Interviewer: The target is a hydrogenase maturation protease from Bacteria candidate phyla, with this sequence: MPVAIYCGAQSLSYVIRSQALMKKVLVYGIGNPYRCDDAIGIKVAQELAEKIAEPLIDIKWGSIDGIAILDEIVGYERVIFIDSVKTEHGKPGDIYKIKPSSHNDIDEPFSSHGINFMTALQFGKKFDLKMPEQIDIYAVEIIDNTSFSEECTKKVKASIPKIVEAIIGELEANEGSE

The starting minibinder is: QPVKLTEEDLEIVAMFLEAYPPKRAKALLKQVVRKSGIDISEFSPSVFEGDDRETVDSFYKQLKEIVKKRQ

In silico complex, binder last:
């Protein structure tokens, strides 16, 4: 009966359209896995990767910075970075949602060869490198980023579940608005 | 609509070329040329035939010379 073939063709057409919408969201955990709490972005991204099975959401992690990070984000509509921060008055595990700006210290991890992240992003847009339209940074307050350790401090490690929940909540809210 | 390629843009391009492997660096140069409306005939054909670092450097040098002539 050839009717099933035509139904399959209709299903294939839907699959082709879904694949054409590829790589909607990137979650990227930034850090150094050997510098104690500096690994927090990596640890959160790894936990997210175990909990999220959405085909349009990619989850990656690493210590990449500067101009090389642009290569990772090209082609995504939205990027969420997870990074560490130390502030004068923050409590371990505090979460700050920040957008990239020339006025923020958050550009420090992305500085390379005298180019800050915003300059590189503007260049990418100028020459149509398919830069993401939305970039957010979840900065996590940490304690110790100097000790040689593959483990976060106890307080920062204990905060991972709430950080994971905050980002899952962010992803679920934006998924509905698309 | 052609994008104006400035000296600041060329400085940024140079930094990308140092950070990228040669094949990716060449792809960036091709994109910059295409968006700037520069005719590919203004380049030696050899810059399109290789993917090594020497070819990338020649491509960039020729691009700089073309931009200077148009100022």
């Amino acid at each position: 009966m050839p009717v099933a073939i035509y139904c399959g063709a209709q299903s294939l057409s839907y699959v082709i359209r879904s694949q054409a919408l590829m790589k909607k969201v990137l979650v990227y955990g930034i850090g150094n896995p050997y510098r104690c709490d500096d690994a927090i972005g990596i640890k959160v991204a790894q936990e997210l990767a175990e909990k999220i099975a959405e085909p349009l959401i990619d989850i990656k992690w690493g210590s990449i910075d500067g101009i090389a990070i642009l290569d990772e984000i090209v082609g995504y509509e939205r990027v969420i970075f997870i990074d560490s921060v130390k502030t004068e008055h923050g409590k371990p595990g505090d979460i700050y949602k920040i957008k990239p700006s020339s006025h923020n210290d958050i550009d420090e991890p992305f500085s390379s060869h005298g180019i800050n992240f915003m300059t590189a992003l503007q260049f990418g847009k100028k020459f149509d490198l398919k830069m993401p339209e939305q970039i957010d940074i979840y900065a996590v307050e940490i304690i110790d980023n100097t000790s040689f350790s593959e483990e976060c401090t106890k307080k920062v490690k204990a905060s991972i579940p709430k950080i994971v929940e905050a980002i899952i909540g962010e992803l679920e809210a934006n998924e509905g608005s698309e | 609509q052609p994008v104006k390629l400035t000296e600041e843009d060329l400085e940024i391009v140079a930094m990308f070329l140092e950070a990228y492997p040669p094949k990716r660096a060449k792809a960036l140069l091709k994109q910059v040329v295409r968006k700037s409306g520069i005719d590919i005939s203004e380049f030696s054909p050899s810059v399109f035939e290789g993917d090594d670092r020497e070819t990338v450097d020649s491509f960039y040098k020729q691009l700089k010379e073309i931009v200077k002539k148009r100022q």

Designer: Every structure and every effect on binding here is a computed prediction, not a measurement.

Interviewer: The first design makes L28R and Q31M in the binder's second helix. Leu28 and Gln31 both touch target Leu129, and Gln31 hydrogen-bonds to the backbone of target Phe127 and Asp128. Is it predicted to bind worse than the start?

Designer: No, it is about equivalent, so the start remains the current lead. Arg28 forms a salt bridge with target Asp71, while Met31 rests against Phe127 and Leu129. The new bridge may offset the lost hydrogen bonds.

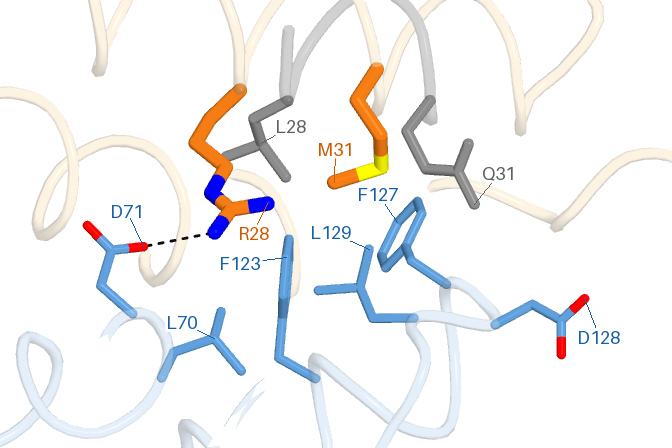
L28R and Q31M near target Asp71, Phe127 and Leu129, with old side chains gray, new ones orange and target residues blue. These views use one predicted model apiece and draw its polar contacts as dashes; some don't hold up in repeat predictions, and the text doesn't count them.

Interviewer: Next come D9N, M15F and R24G. In the first helix, Asp9 pairs with target Lys126 and Met15 grazes target Ile67; in the second, Arg24 pairs with target Asp71. True or false: predicted binding is looser than the current lead's.

Designer: True, far looser. No reliable bound arrangement emerges. Removing both salt bridges is a plausible cause, though the bulkier Phe15 could contribute.

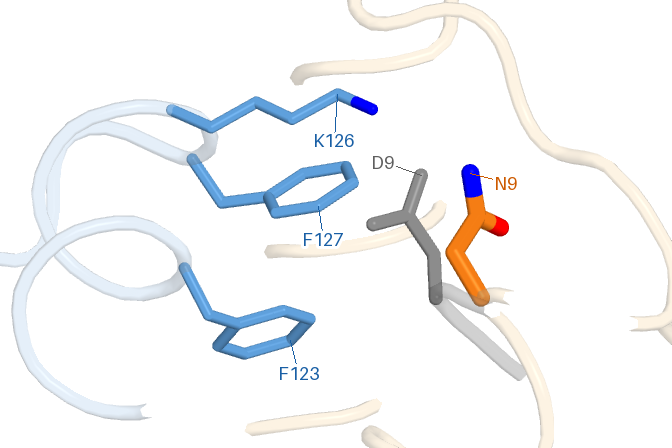
D9N beside target Phe123, Lys126 and Phe127.

Interviewer: Take K4E, F16L and A19K. Loop residue Lys4 makes a backbone hydrogen bond to target Lys126. In the first helix, Phe16 contacts target Ile67, Leu70 and Phe123, and Ala19 touches Ile67. Are these predicted to strengthen or weaken binding?

Designer: To strengthen it, and this becomes the current lead. Glu4 keeps the backbone bond, Leu16 keeps the same partners, and Lys19 reaches target Ala68 and Asp71. Binder Asp9 also gains contact with Phe123, and binder Ile12 with Ile67. The smaller leucine may let the helix settle closer, but the substitutions share the credit.

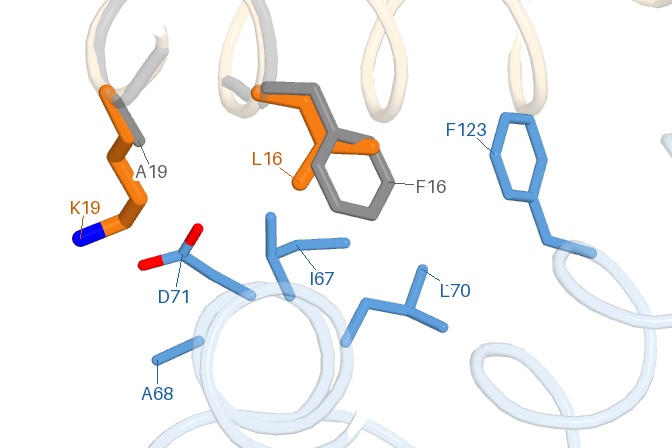
F16L and A19K with target Ile67, Ala68, Leu70, Asp71 and Phe123.

Interviewer: What about L16M, Q31L and S36D? Leu16 sits on that hydrophobic patch. In the second helix, Gln31 bonds to the backbone of target Phe127, which Ser36 only brushes. Is this a predicted gain of affinity?

Designer: No, predicted affinity falls sharply, and the binder's placement is uncertain. Leucine cannot make glutamine's hydrogen bond, methionine is more flexible than leucine, and aspartate brings charge near an aromatic ring. Any of these might matter.

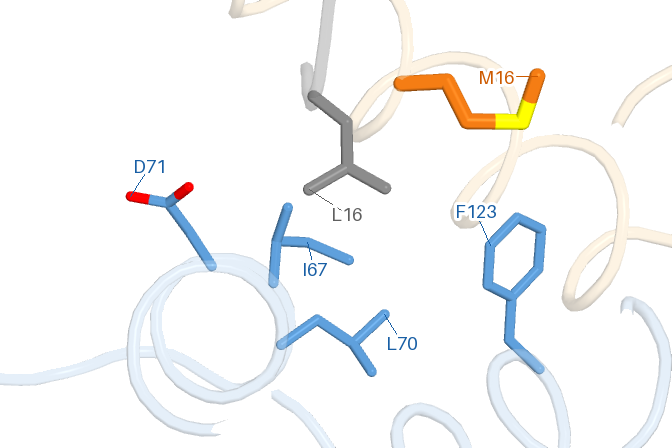
L16M among target Ile67, Leu70 and Phe123.

Interviewer: Another design pairs T6K with L16H. Thr6, in the opening loop, lightly touches target Lys126, while Leu16 meets target Ile67, Leu70 and Phe123. Is it predicted to bind worse than the current lead?

Designer: Yes, much worse, with no dependable model of the complex. Polar histidine probably suits that oily patch poorly, and Lys6 might repel Lys126.

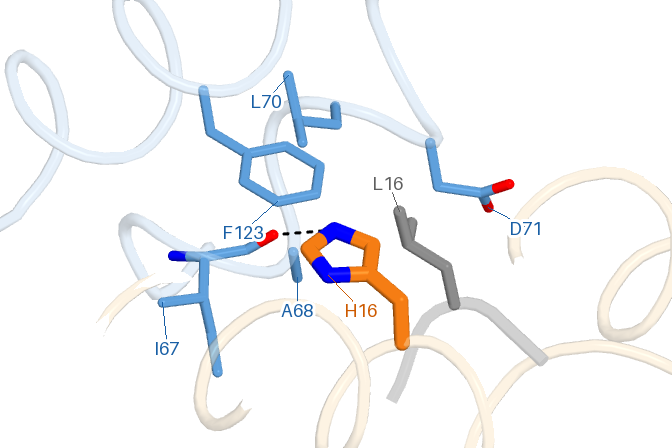
L16H facing target Ile67, Leu70 and Phe123.

Interviewer: Consider L28Y alone. In the current lead, this second-helix leucine hardly reaches target Leu129. True or false: the design is expected to bind less tightly.

Designer: True, predicted binding is weaker. Tyr28 does lie against Leu129, so the contacts don't explain the loss. Fuller contact need not make a better interface.

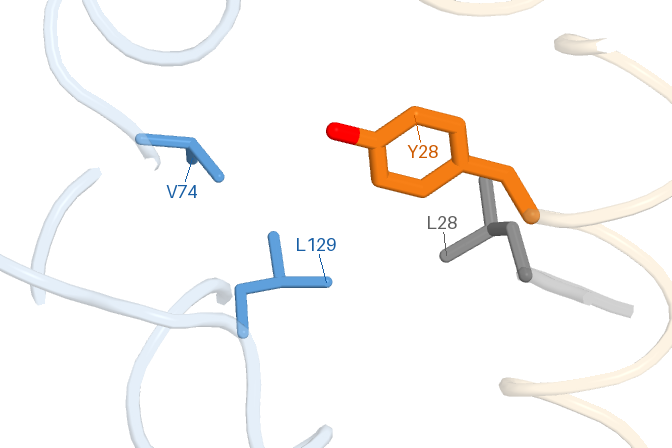
L28Y near target Val74 and Leu129.

Interviewer: Now V3T, E8K and D9N. Loop residue Val3 touches target Lys126 and Phe127. In the first helix, Glu8 skims target Thr119, and Asp9 contacts target Phe123 and Phe127 while pairing with Lys126. Does predicted binding strengthen or weaken?

Designer: It weakens greatly, leaving no trustworthy pose. The binder loses negative charge near Lys126, and threonine makes a hydrophobic contact more polar; both could hurt.

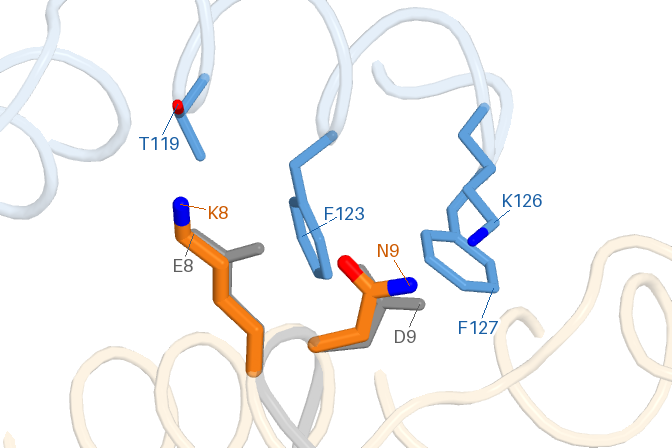
E8K and D9N with target Thr119, Phe123, Lys126 and Phe127.

Interviewer: K19D and K35Y alter both helices. Lys19 lies against target Ala68 and Asp71, while Lys35 touches target Phe127 and forms a salt bridge with target Asp128. Is affinity predicted to rise?

Designer: No, it is predicted to drop. The binder shifts, Asp19 finds no stable partner, and Tyr35 keeps both neighbors but trades the salt bridge for a hydrogen bond. Losing positive charges beside target aspartates is a likely cost.

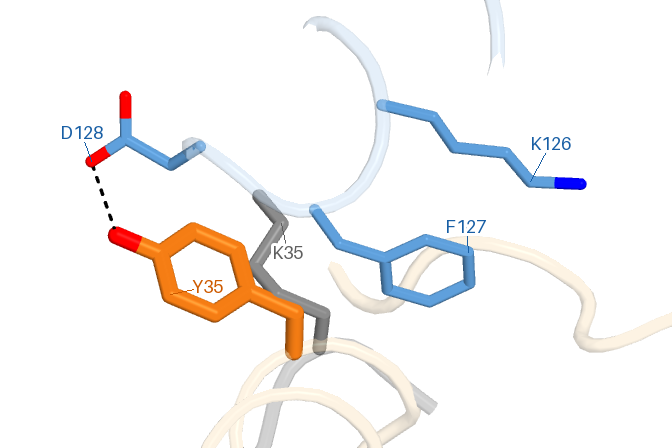
K35Y beside target Lys126, Phe127 and Asp128.

Interviewer: Y20I changes the loop between those helices, where Tyr20 makes only glancing contact with target Asp71. Is predicted binding worse than the current lead's?

Designer: No, it is better, and this design takes over as the current lead. Ile20 rests against Asp71, as does binder Arg24. Binder Leu28 regains target Leu129, and binder Gln31 regains its bond to target Asp128's backbone. The smaller residue may help the second helix seat itself.

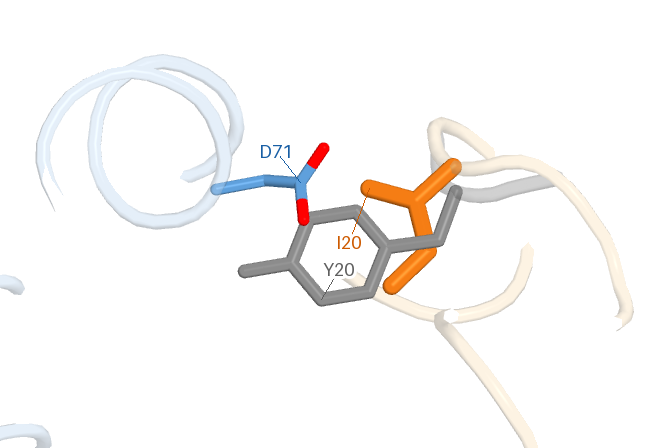
Y20I next to target Asp71.

Interviewer: Then there are L16I and R24E. Leu16 covers target Ile67, Leu70 and Phe123, and Arg24 pairs with target Asp71. True or false: modelled binding is less tight.

Designer: True, by a wide margin. Ile16 retains only Phe123, Glu24 has no lasting contact, and binder Lys19, Ile20 and Gln31 lose packing too. Glutamate probably repels Asp71, and isoleucine, branching nearer the backbone, may fit less well than leucine.

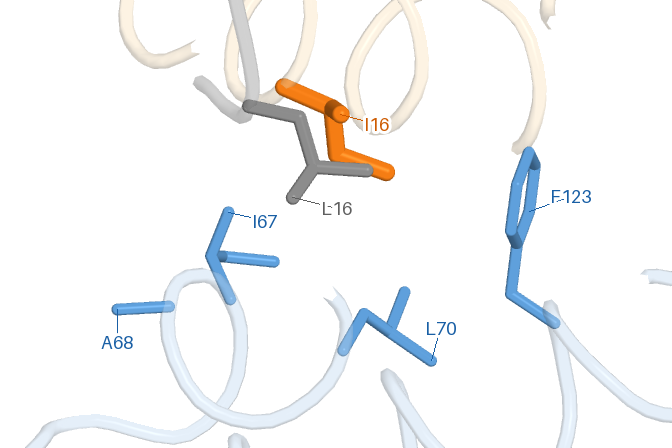
L16I with target Ile67, Ala68, Leu70 and Phe123.

Interviewer: How about D9N with I12M, both in the first helix? Asp9 pairs with target Lys126 and touches target Phe127; Ile12 nestles against target Ile67, Thr119 and Phe123. Is the prediction stronger or weaker binding?

Designer: Far weaker. Met12 keeps the same partners, but Asn9 holds only Phe127. Binder Glu4 loses its bond to Lys126, and binder Gln31 leaves target Leu129. The missing salt bridge is the likelier cause, since every design with D9N fares badly, though it never appears alone.

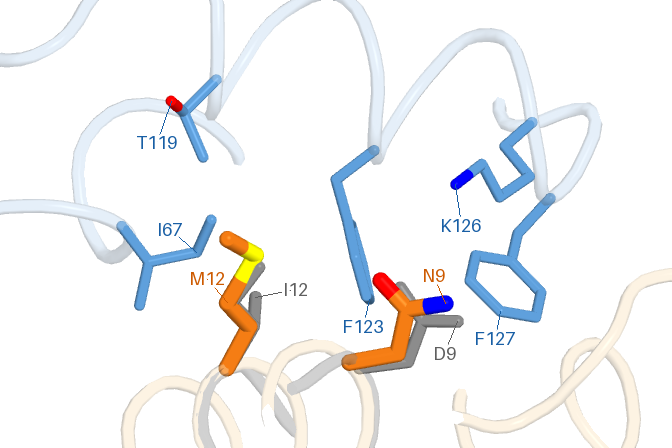
D9N and I12M with target Ile67, Thr119, Phe123, Lys126 and Phe127.

Interviewer: Take L5K, I12Y and K19A. Loop residue Leu5 touches target Phe127, Ile12 meets target Ile67, Thr119 and Phe123, and Lys19 now touches target Ala68 and pairs with target Asp65. Do these bring a predicted affinity gain?

Designer: No, a large predicted loss, without a credible bound structure. Lys5 puts charge at a hydrophobic contact, Tyr12 may crowd its site, and Ala19 cannot form a salt bridge. Their effects can't be separated.

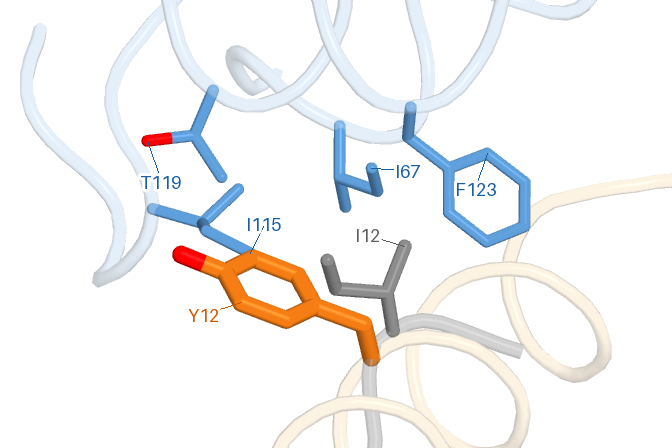
I12Y among target Ile67, Ile115, Thr119 and Phe123.

Interviewer: Next are T6Q, R24N and K35Y. Loop residue Thr6 grazes target Lys126. In the second helix, Arg24 pairs with target Asp71, and Lys35 lies along target Phe127 and Asp128. Is this design predicted to bind worse?

Designer: Yes, far worse, and its position on the target is unresolved. Neutral asparagine cannot replace the Asp71 salt bridge, which may explain part of this, although Tyr35 also appears in an earlier weakened design.

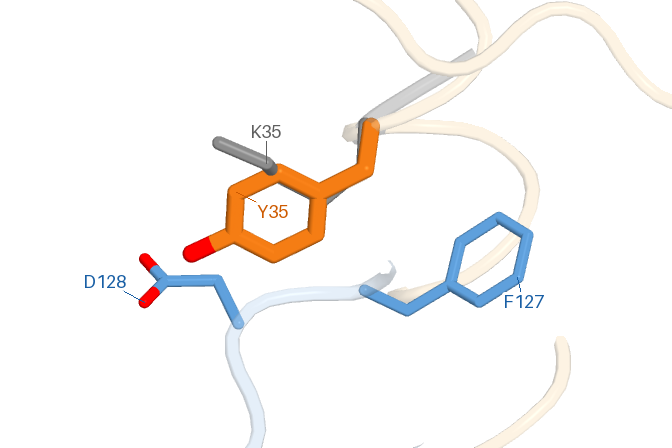
K35Y near target Phe127 and Asp128.

Interviewer: V13I and M15E both sit in the first helix. Val13 contacts target Phe123, and Met15 just brushes target Ile67. True or false: predicted binding is less tight than the current lead's.

Designer: False; it is predicted to be tighter, making this the current lead. Ile13 stays on Phe123, though binder Leu16 loses that contact. Glu15 lies against Ile67 and hydrogen-bonds to its backbone. That bond may anchor the helix, and the larger isoleucine may fill space better; neither substitution is isolated.

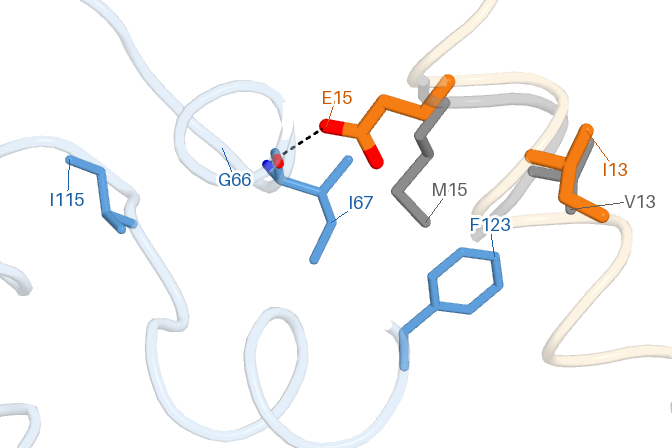
V13I and M15E with target Gly66, Ile67, Ile115 and Phe123.

Interviewer: Consider I12V and K35F. First-helix Ile12 touches target Ile67, Thr119 and Phe123, and second-helix Lys35 touches target Phe127 and Asp128. Is a gain in affinity expected?

Designer: No, computed affinity drops steeply, and no convincing pose remains. Valine may leave a gap in the hydrophobic patch, while phenylalanine removes a positive charge beside Asp128.

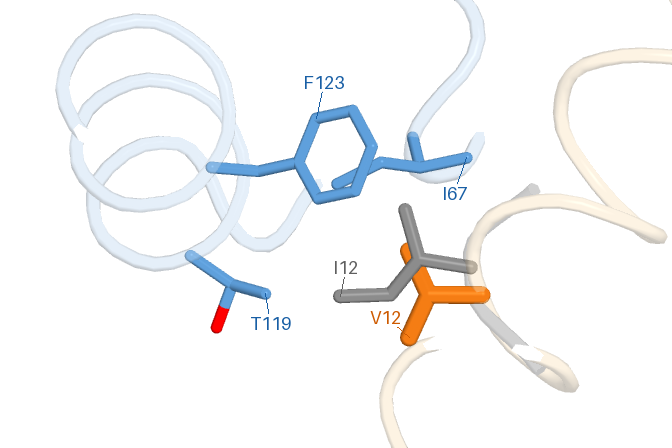
I12V facing target Ile67, Thr119 and Phe123.

Interviewer: Which design is best overall?

Designer: The one carrying K4E, V13I, M15E, F16L, A19K and Y20I. It has a confidently modelled interface and is predicted to bind far better than the start.

Its sequence is: QPVELTEEDLEIIAELLEKIPPKRAKALLKQVVRKSGIDISEFSPSVFEGDDRETVDSFYKQLKEIVKKRQ

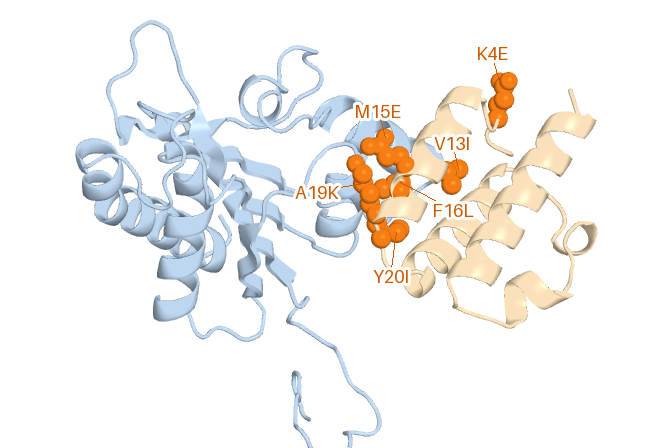
The whole final complex, with the target pale blue, the binder pale orange and side chains that differ from the start as orange spheres.

Interviewer: What does this target want from a binder?

Designer: The predictions favor a hydrophobic center of medium-sized aliphatic side chains. Binder Ile12, Ile13 and Leu16 cover target Ile67, Leu70 and Phe123, while binder Val3, Leu5, Leu28 and Val32 cover target Phe127 and Leu129. In the connecting loop, Ile20 is preferred to tyrosine.

Around that center, they favor complementary charges: binder Asp9 with target Lys126, and binder Lys19, Arg24 and Lys35 near target Asp65, Asp71 and Asp128, respectively. Binder Glu15 and Gln31 add hydrogen bonds to the target's backbone, while position 4 bonds through its own backbone with either lysine or glutamate.

They disfavor tyrosine at binder position 28. With less certainty, because these substitutions come in combinations, they also argue against removing those complementary charges, replacing Ile12, putting histidine, methionine or isoleucine at 16, or placing an aromatic ring at 35.